The target is a toxin of the RelE/ParE family, from a type II toxin-antitoxin system of Bacillales.

Target sequence: MVKIKWSLPAVKDLEEKCTYIAQDSNEYARMFAQRIIETIESVAVFPLSGRVAPEMKNETIGEKIYSNYRIIYQINNENIEIVRIIHNARELSKLDQ

The starting design is a 71-residue minibinder: MTEEEKEILERIEELIEEMEKDGKVSPALYKAAVNLKEDYIESVKDDPAALEAAKLLIKIFKNAFEALKNQ

Computed backbone of the complex, before any changes:
């Protein structure tokens, strides 16, 4: 199990997504945050469980999918850094491969 | 640490204490808060983005924690 480090861009991505969702439902925005955090913690247990992000073409750059969101992370020797959280339905169809 | 950096550390510690007192917080959220504290202490001296990231994460984690209490 490795430690999780959050980059500022990823934190801003998450905050922006939560704020957008909260316009329609504060409860769902809070549940969404919980689910993203749970998904990220699962990566800490199994860092190689994600797949290489197609656009990065770098074995140390992984991604994990939750719903229509891609959690992009960097695998380092002592931690996993969350780099971005992006919404992309078309990118998700490519990741199912 | 600056005064603001110490204040943010106190906020992280307060959040963790609230989670510990509640006893119903998800293990994942609790672990994430503990990791935030450890990473913040290690990072804030030489990463100017660490302070801003922690401020946002505290808000996000607190909102997620409150959702569990209301479920």
């Amino acid at each position: 199990m490795v430690k999780i480090k959050w980059s500022l861009p990823a934190v801003k991505d998450l905050e922006e997504k939560c704020t957008y969702i909260a316009q329609d439902s504060n409860e769902y925005a809070r549940m969404f945050a919980q689910r993203i955090i749970e998904t990220i913690e699962s990566v800490a247990v199994f860092p190689l469980s994600g797949r290489v992000a197609p656009e990065m073409k770098n074995e140390t750059i992984g991604e994990k999918i939750y719903s229509n969101y891609r959690i992009i992370y960097q695998i380092n020797n002592e931690n996993i850094e969350i780099v971005r959280i992006i919404h992309n339905a078309r990118e998700l169809s490519k990741l199912d491969q | 640490m600056t005064e603001e950096e110490k204040e943010i550390l106190e906020r992280i510690e307060e959040l963790i204490e609230e989670m510990e007192k509640d006893g119903k917080v998800s293990p994942a959220l609790y672990k994430a808060a503990v990791n935030l504290k450890e990473d913040y202490i290690e990072s804030v001296k030489d990463d100017p983005a660490a302070l801003e990231a922690a401020k946002l994460l505290i808000k996000i984690f607190k909102n997620a924690f409150e959702a569990l209490k209301n479920q």

The site spans a target strand carrying Lys5 and Trp6 and the helical stretches from Leu8 to Glu15 and Arg30 to Glu41. The binder meets it with its second and third helices. All structures and outcomes here are computed, and none is measured. Each mutant is built on the best design so far, the incumbent, and compared with it.

## Mutant 1: position 57

With phenylalanine in place of the binder's Leu57, the complex is predicted to form less readily. Both side chains rest against the target's Trp6 and Val11, and binder Glu42 gains a salt bridge to target Lys3. The contacts alone do not explain the decline, though a rigid ring may fit less well than leucine.

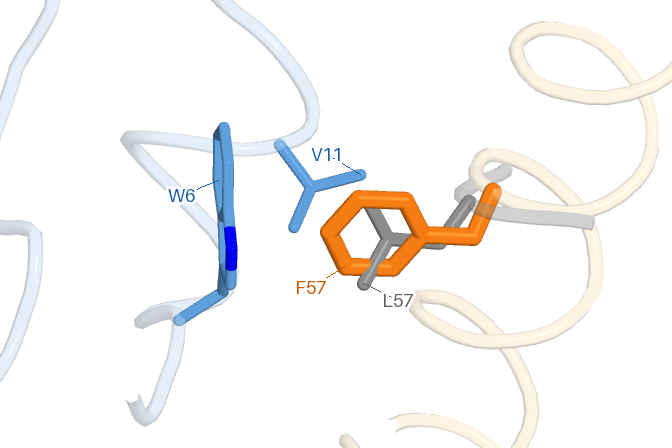
Phenylalanine (orange) in place of the binder's Leu57 (gray), with target Trp6 and Val11 (blue). Only one of the repeated predictions is pictured each time, with dashes for its possible hydrogen bonds; the text counts only contacts that most of the models share.

## Mutant 2: position 56

The mutant with isoleucine in place of Leu56 is a keeper, predicted to bind better, and becomes the incumbent. This third-helix position keeps target Val11 but trades Lys12 for Glu15. The salt bridge to target Lys3 passes from binder Glu38 to Glu42, and binder Ala64 leaves target Gln34. Isoleucine branches nearer the backbone, which may suit this surface.

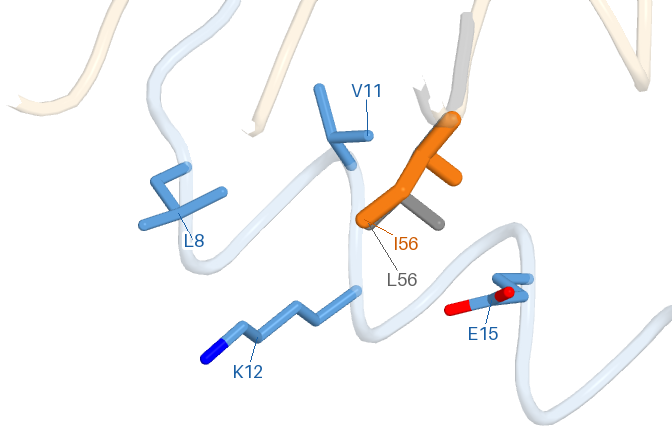
Isoleucine in place of Leu56, with target Leu8, Val11, Lys12 and Glu15.

## Mutant 3: position 39

Consider tryptophan in place of Asp39, on the second helix. Predicted affinity rises, and the replacement is carried forward. The aspartate's salt bridge to target Lys5 gives way to packing against Lys5 and Trp6. Covering the lysine's hydrocarbon stem and an aromatic neighbour is plausibly worth more than the charge pair. Binder Ser26 also gains a hydrogen bond to target Glu38, and binder Ala64 settles on target Ala33 and Gln34, while binder Ala28 loses target Glu41.

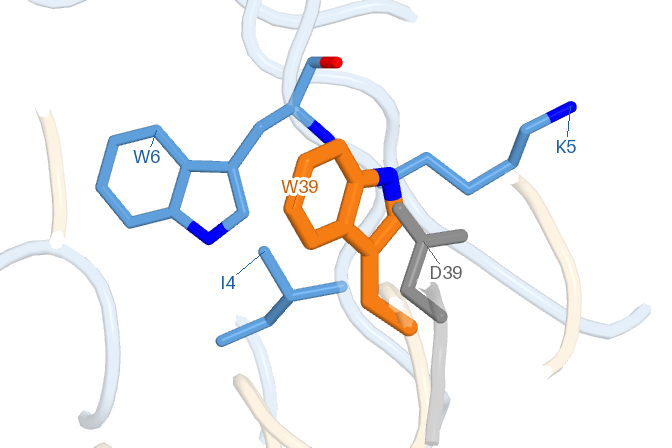
Tryptophan in place of Asp39, with target Ile4, Lys5 and Trp6.

## Mutant 4: position 64

With asparagine in place of Ala64, the modelled complex forms far less readily. The alanine lies against target Ala33 and Gln34. The asparagine, in a different binding pose, hydrogen-bonds to target Glu27 and the backbone of Asn26, and touches Arg30. The original spot probably has no room for a larger, polar group.

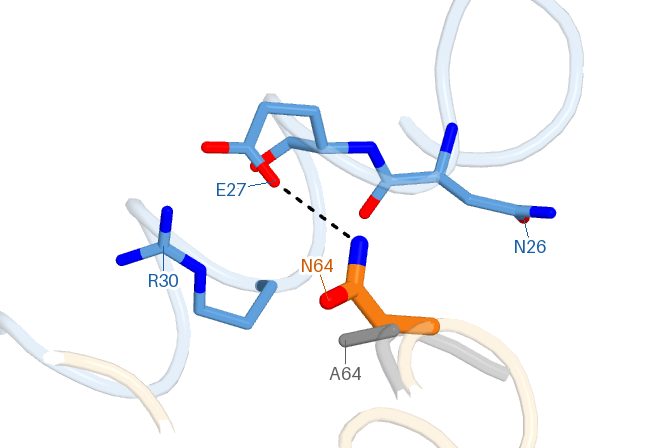
Asparagine in place of Ala64, with the old binder laid onto the new pose and target Asn26, Glu27 and Arg30 drawn.

## Mutant 5: position 28

The mutant with glutamate in place of Ala28 is dropped, as it is predicted to bind far worse. The alanine sits against target Glu38, whereas the mutant cannot be placed on the target with confidence. Crowding and repulsion near the target's Glu38 and Glu41 are likely causes.

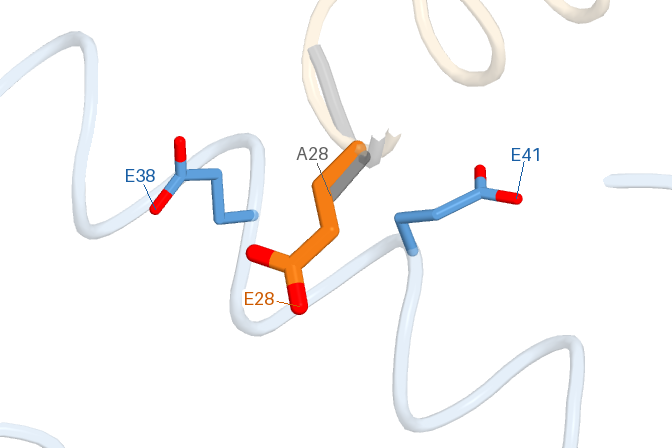
Glutamate in place of Ala28, with the mutant laid onto the earlier design's pose beside target Glu38 and Glu41.

## Mutant 6: position 66

Consider alanine in place of Glu66. Predicted affinity is essentially unchanged, so the incumbent stays. Either side chain only grazes target Arg30, suggesting that the glutamate gains little from the opposite charge nearby.

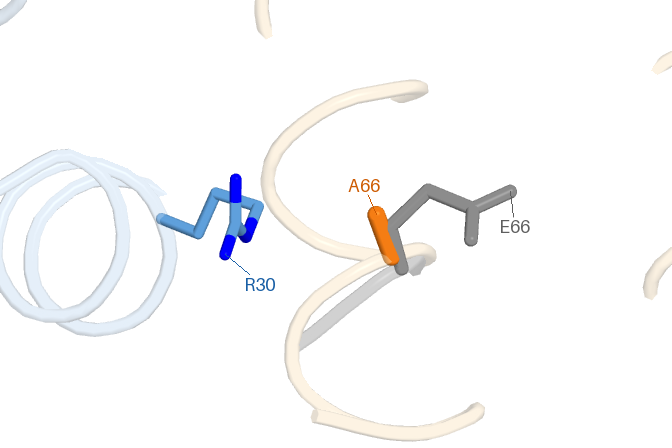
Alanine in place of Glu66, with target Arg30.

## Mutant 7: position 61

With methionine in place of Phe61, the complex is expected to form less readily. The ring lies against target Trp6 and Ile37, while methionine only brushes Ile37. Binder Ser26 and Ala64 lose their contacts too, despite a new salt bridge from binder Lys59 to target Glu15. A slim, flexible chain seems unable to fill this hydrophobic space.

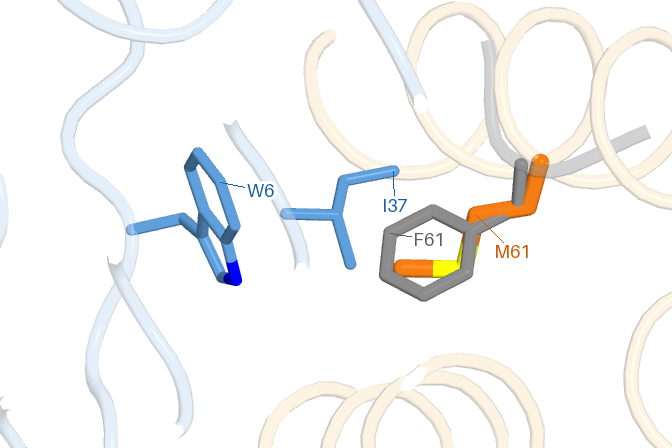
Methionine in place of Phe61, with target Trp6 and Ile37.

## Mutant 8: position 53

The mutant with valine in place of Ala53 is set aside, with far weaker predicted binding. Valine adds target Trp6 to the alanine's partners, Leu8 and Val11, but the pose shifts. Binder Trp39, Ala49 and Ala64 come away from target Trp6, Leu8 and Ala33, respectively. The extra bulk appears to act as a wedge.

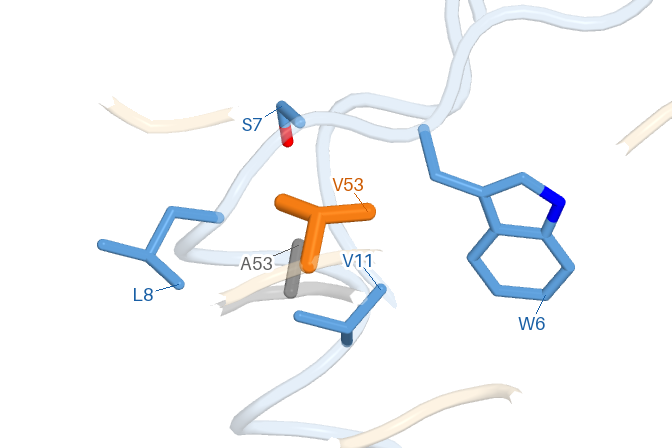
Valine in place of Ala53, with target Trp6, Ser7, Leu8 and Val11.

## Mutant 9: position 68

Consider alanine in place of Leu68, near the end of the third helix. Predicted affinity rises, making this the incumbent. Leucine presses on target Gln34, which alanine scarcely reaches, and binder Lys31 loses target Met1. Lost contacts do not readily explain a gain, but a bulky hydrophobic group may be an awkward neighbour for the polar glutamine.

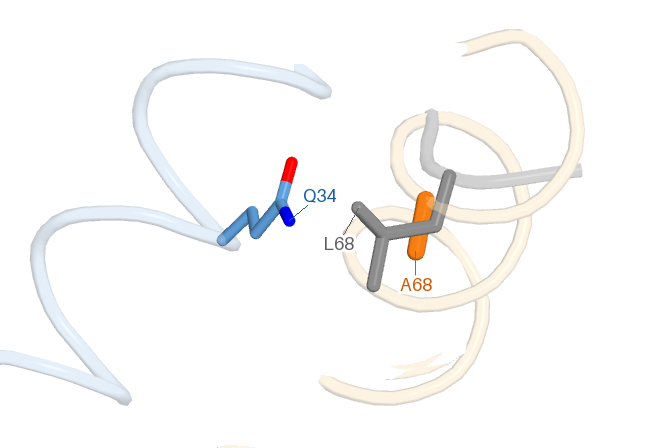
Alanine in place of Leu68, with target Gln34.

## Mutant 10: position 66

With phenylalanine in place of Glu66, the complex is predicted to form about as readily. The glutamate now rests on target Arg30, and so does the ring. Although aromatic rings can stack with arginine, this result and the alanine one suggest a tolerant position.

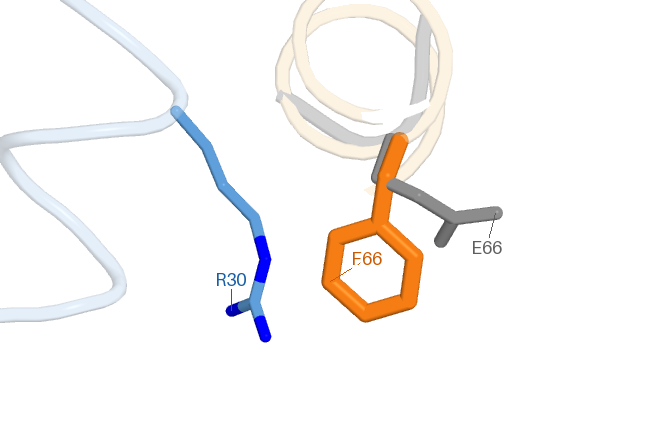
Phenylalanine in place of Glu66, with target Arg30.

## Mutant 11: position 32

The mutant with isoleucine in place of Ala32 brings no clear predicted gain or loss and is not kept. Alanine is only just in reach of target Ile37 and Glu41, while isoleucine packs against these and Met1, Ile4 and Ile40. Binder Asn35 gains contacts with target Met1 and the Val2 backbone, and binder Ala28 moves from target Glu38 to Glu41. However, binder Leu29 and Lys31 lose target Ile37 and Glu41, respectively, so the changes may cancel.

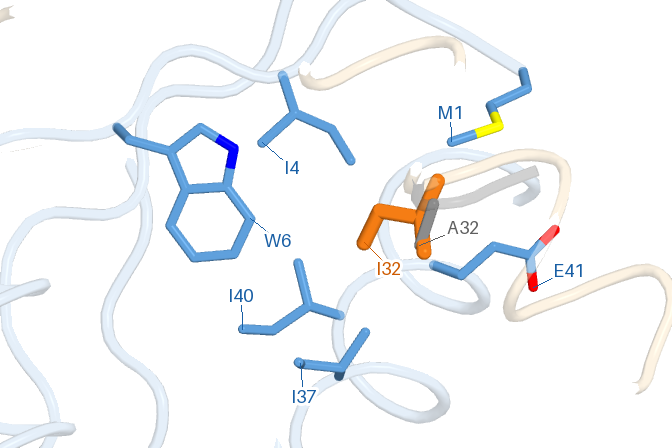
Isoleucine in place of Ala32, with target Met1, Ile4, Trp6, Ile37, Ile40 and Glu41.

## Mutant 12: position 60

Consider leucine in place of Ile60. Computed affinity is about the same, and the incumbent stands. Leucine keeps target Leu14 and Glu15 and extends to Cys18, while binder Leu29 loses target Ile37. Either isomer seems to cover this patch adequately.

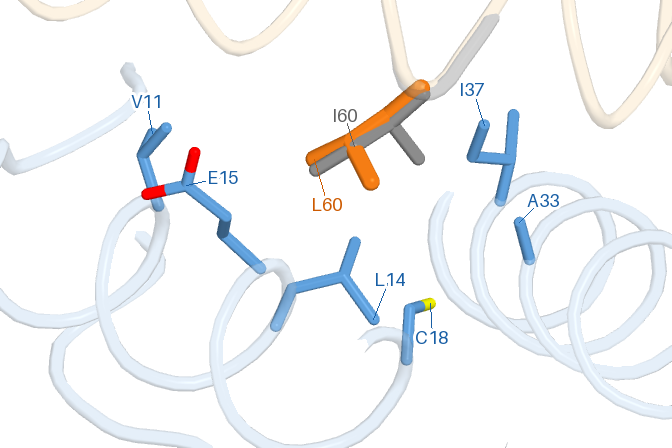
Leucine in place of Ile60, with target Val11, Leu14, Glu15, Cys18, Ala33 and Ile37.

## Mutant 13: position 57

With tyrosine in place of Leu57, the modelled complex forms far less readily. Tyrosine keeps target Trp6 but loses Val11, which binder Ala53 also gives up. It likely shares phenylalanine's poor fit and adds a hydroxyl that is costly to bury.

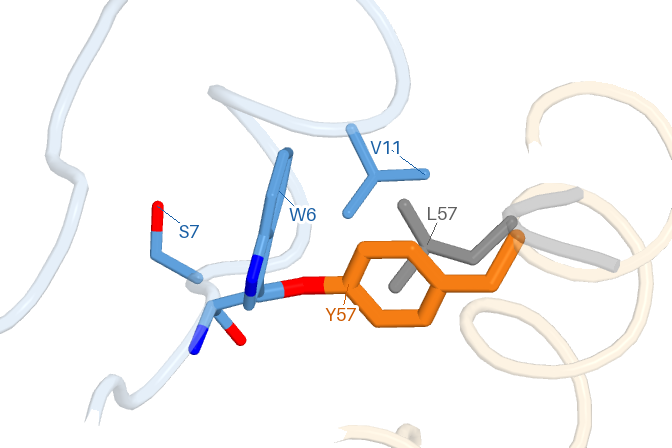
Tyrosine in place of Leu57, with target Trp6, Ser7 and Val11.

## Mutant 14: position 57

The mutant with arginine in place of Leu57 is dropped, with much poorer predicted binding. Arginine still reaches target Trp6 and Val11, though binder Glu52 loses target Leu8. Placing a charge among hydrophobic groups is the probable cost. Together, the replacements here point to a need for a compact, nonpolar side chain.

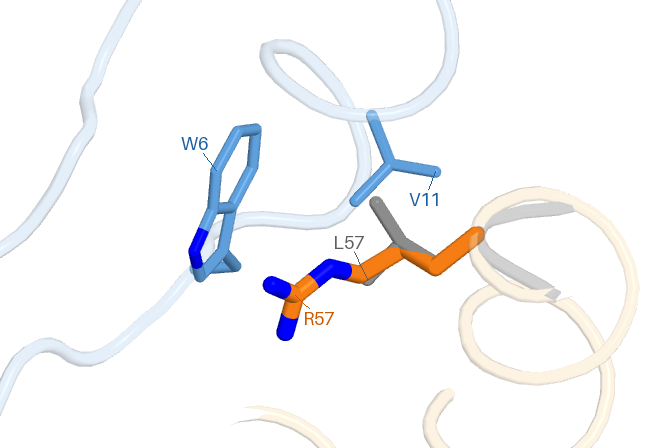
Arginine in place of Leu57, with target Trp6 and Val11.

## Mutant 15: position 36

Consider methionine in place of Leu36, on the second helix. Predicted affinity is neither clearly raised nor lowered, so leucine stays. Both only skim target Trp6, and this conservative replacement probably has little to act on.

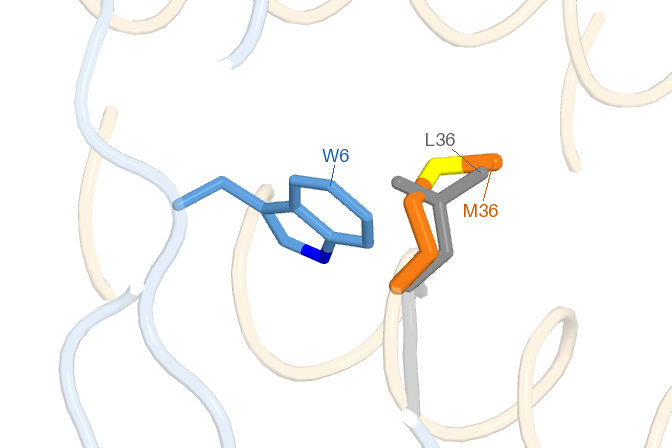
Methionine in place of Leu36, with target Trp6.

## Mutant 16: position 67

With leucine in place of Ala67, the complex is predicted to form less readily, and alanine is retained. Both lie against target Arg30 and Met31, and binder Lys31 regains target Met1. The contacts leave the decline unexplained, though space may be tight.

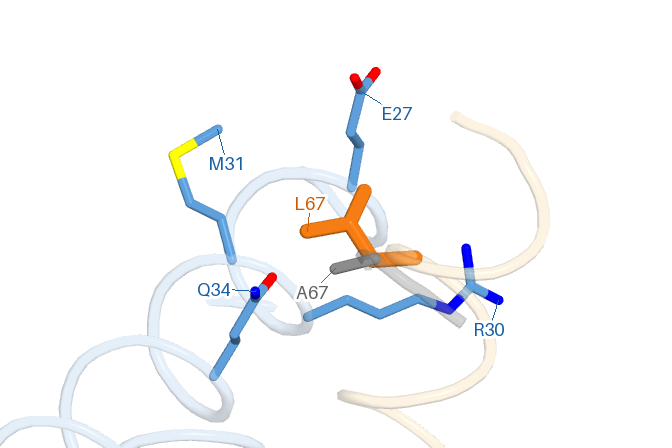
Leucine in place of Ala67, with target Glu27, Arg30, Met31 and Gln34.

## What the target wants

The best design has isoleucine in place of Leu56, tryptophan in place of Asp39 and alanine in place of Leu68. It is predicted to bind far better than the start, with a confidently modelled interface.

Final sequence: MTEEEKEILERIEELIEEMEKDGKVSPALYKAAVNLKEWYIESVKDDPAALEAAKILIKIFKNAFEAAKNQ

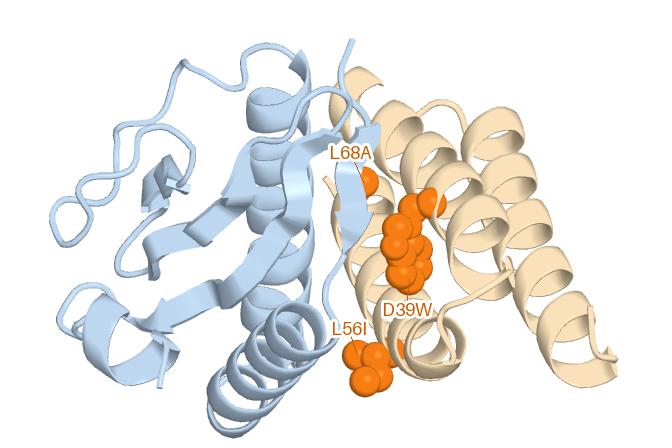
The final complex, with the target pale blue, the binder pale orange and side chains that differ from the start as orange spheres.

The predictions favor a closely fitted hydrophobic centre. That means binder Trp39 over target Lys5 and Trp6, Ile56 on Val11 and Glu15, Leu57 on Trp6 and Val11, and Phe61 on Ile37. Either isoleucine or leucine serves at binder position 60, against target Leu14 and Glu15. Around this centre, the final model pairs binder Ser26, Asn35 and Glu52 with target Glu38, Glu41 and Lys12, respectively, though these polar contacts are not tested directly.

The predictions also favor alanine at binder positions 28, 53, 64, 67 and 68, while positions 32, 36 and 66 tolerate the replacements tried. They argue against rings or a positive charge at 57, methionine at 61, an acid at 28 facing the target's glutamates, and added bulk where the binder's third helix lies close to the target.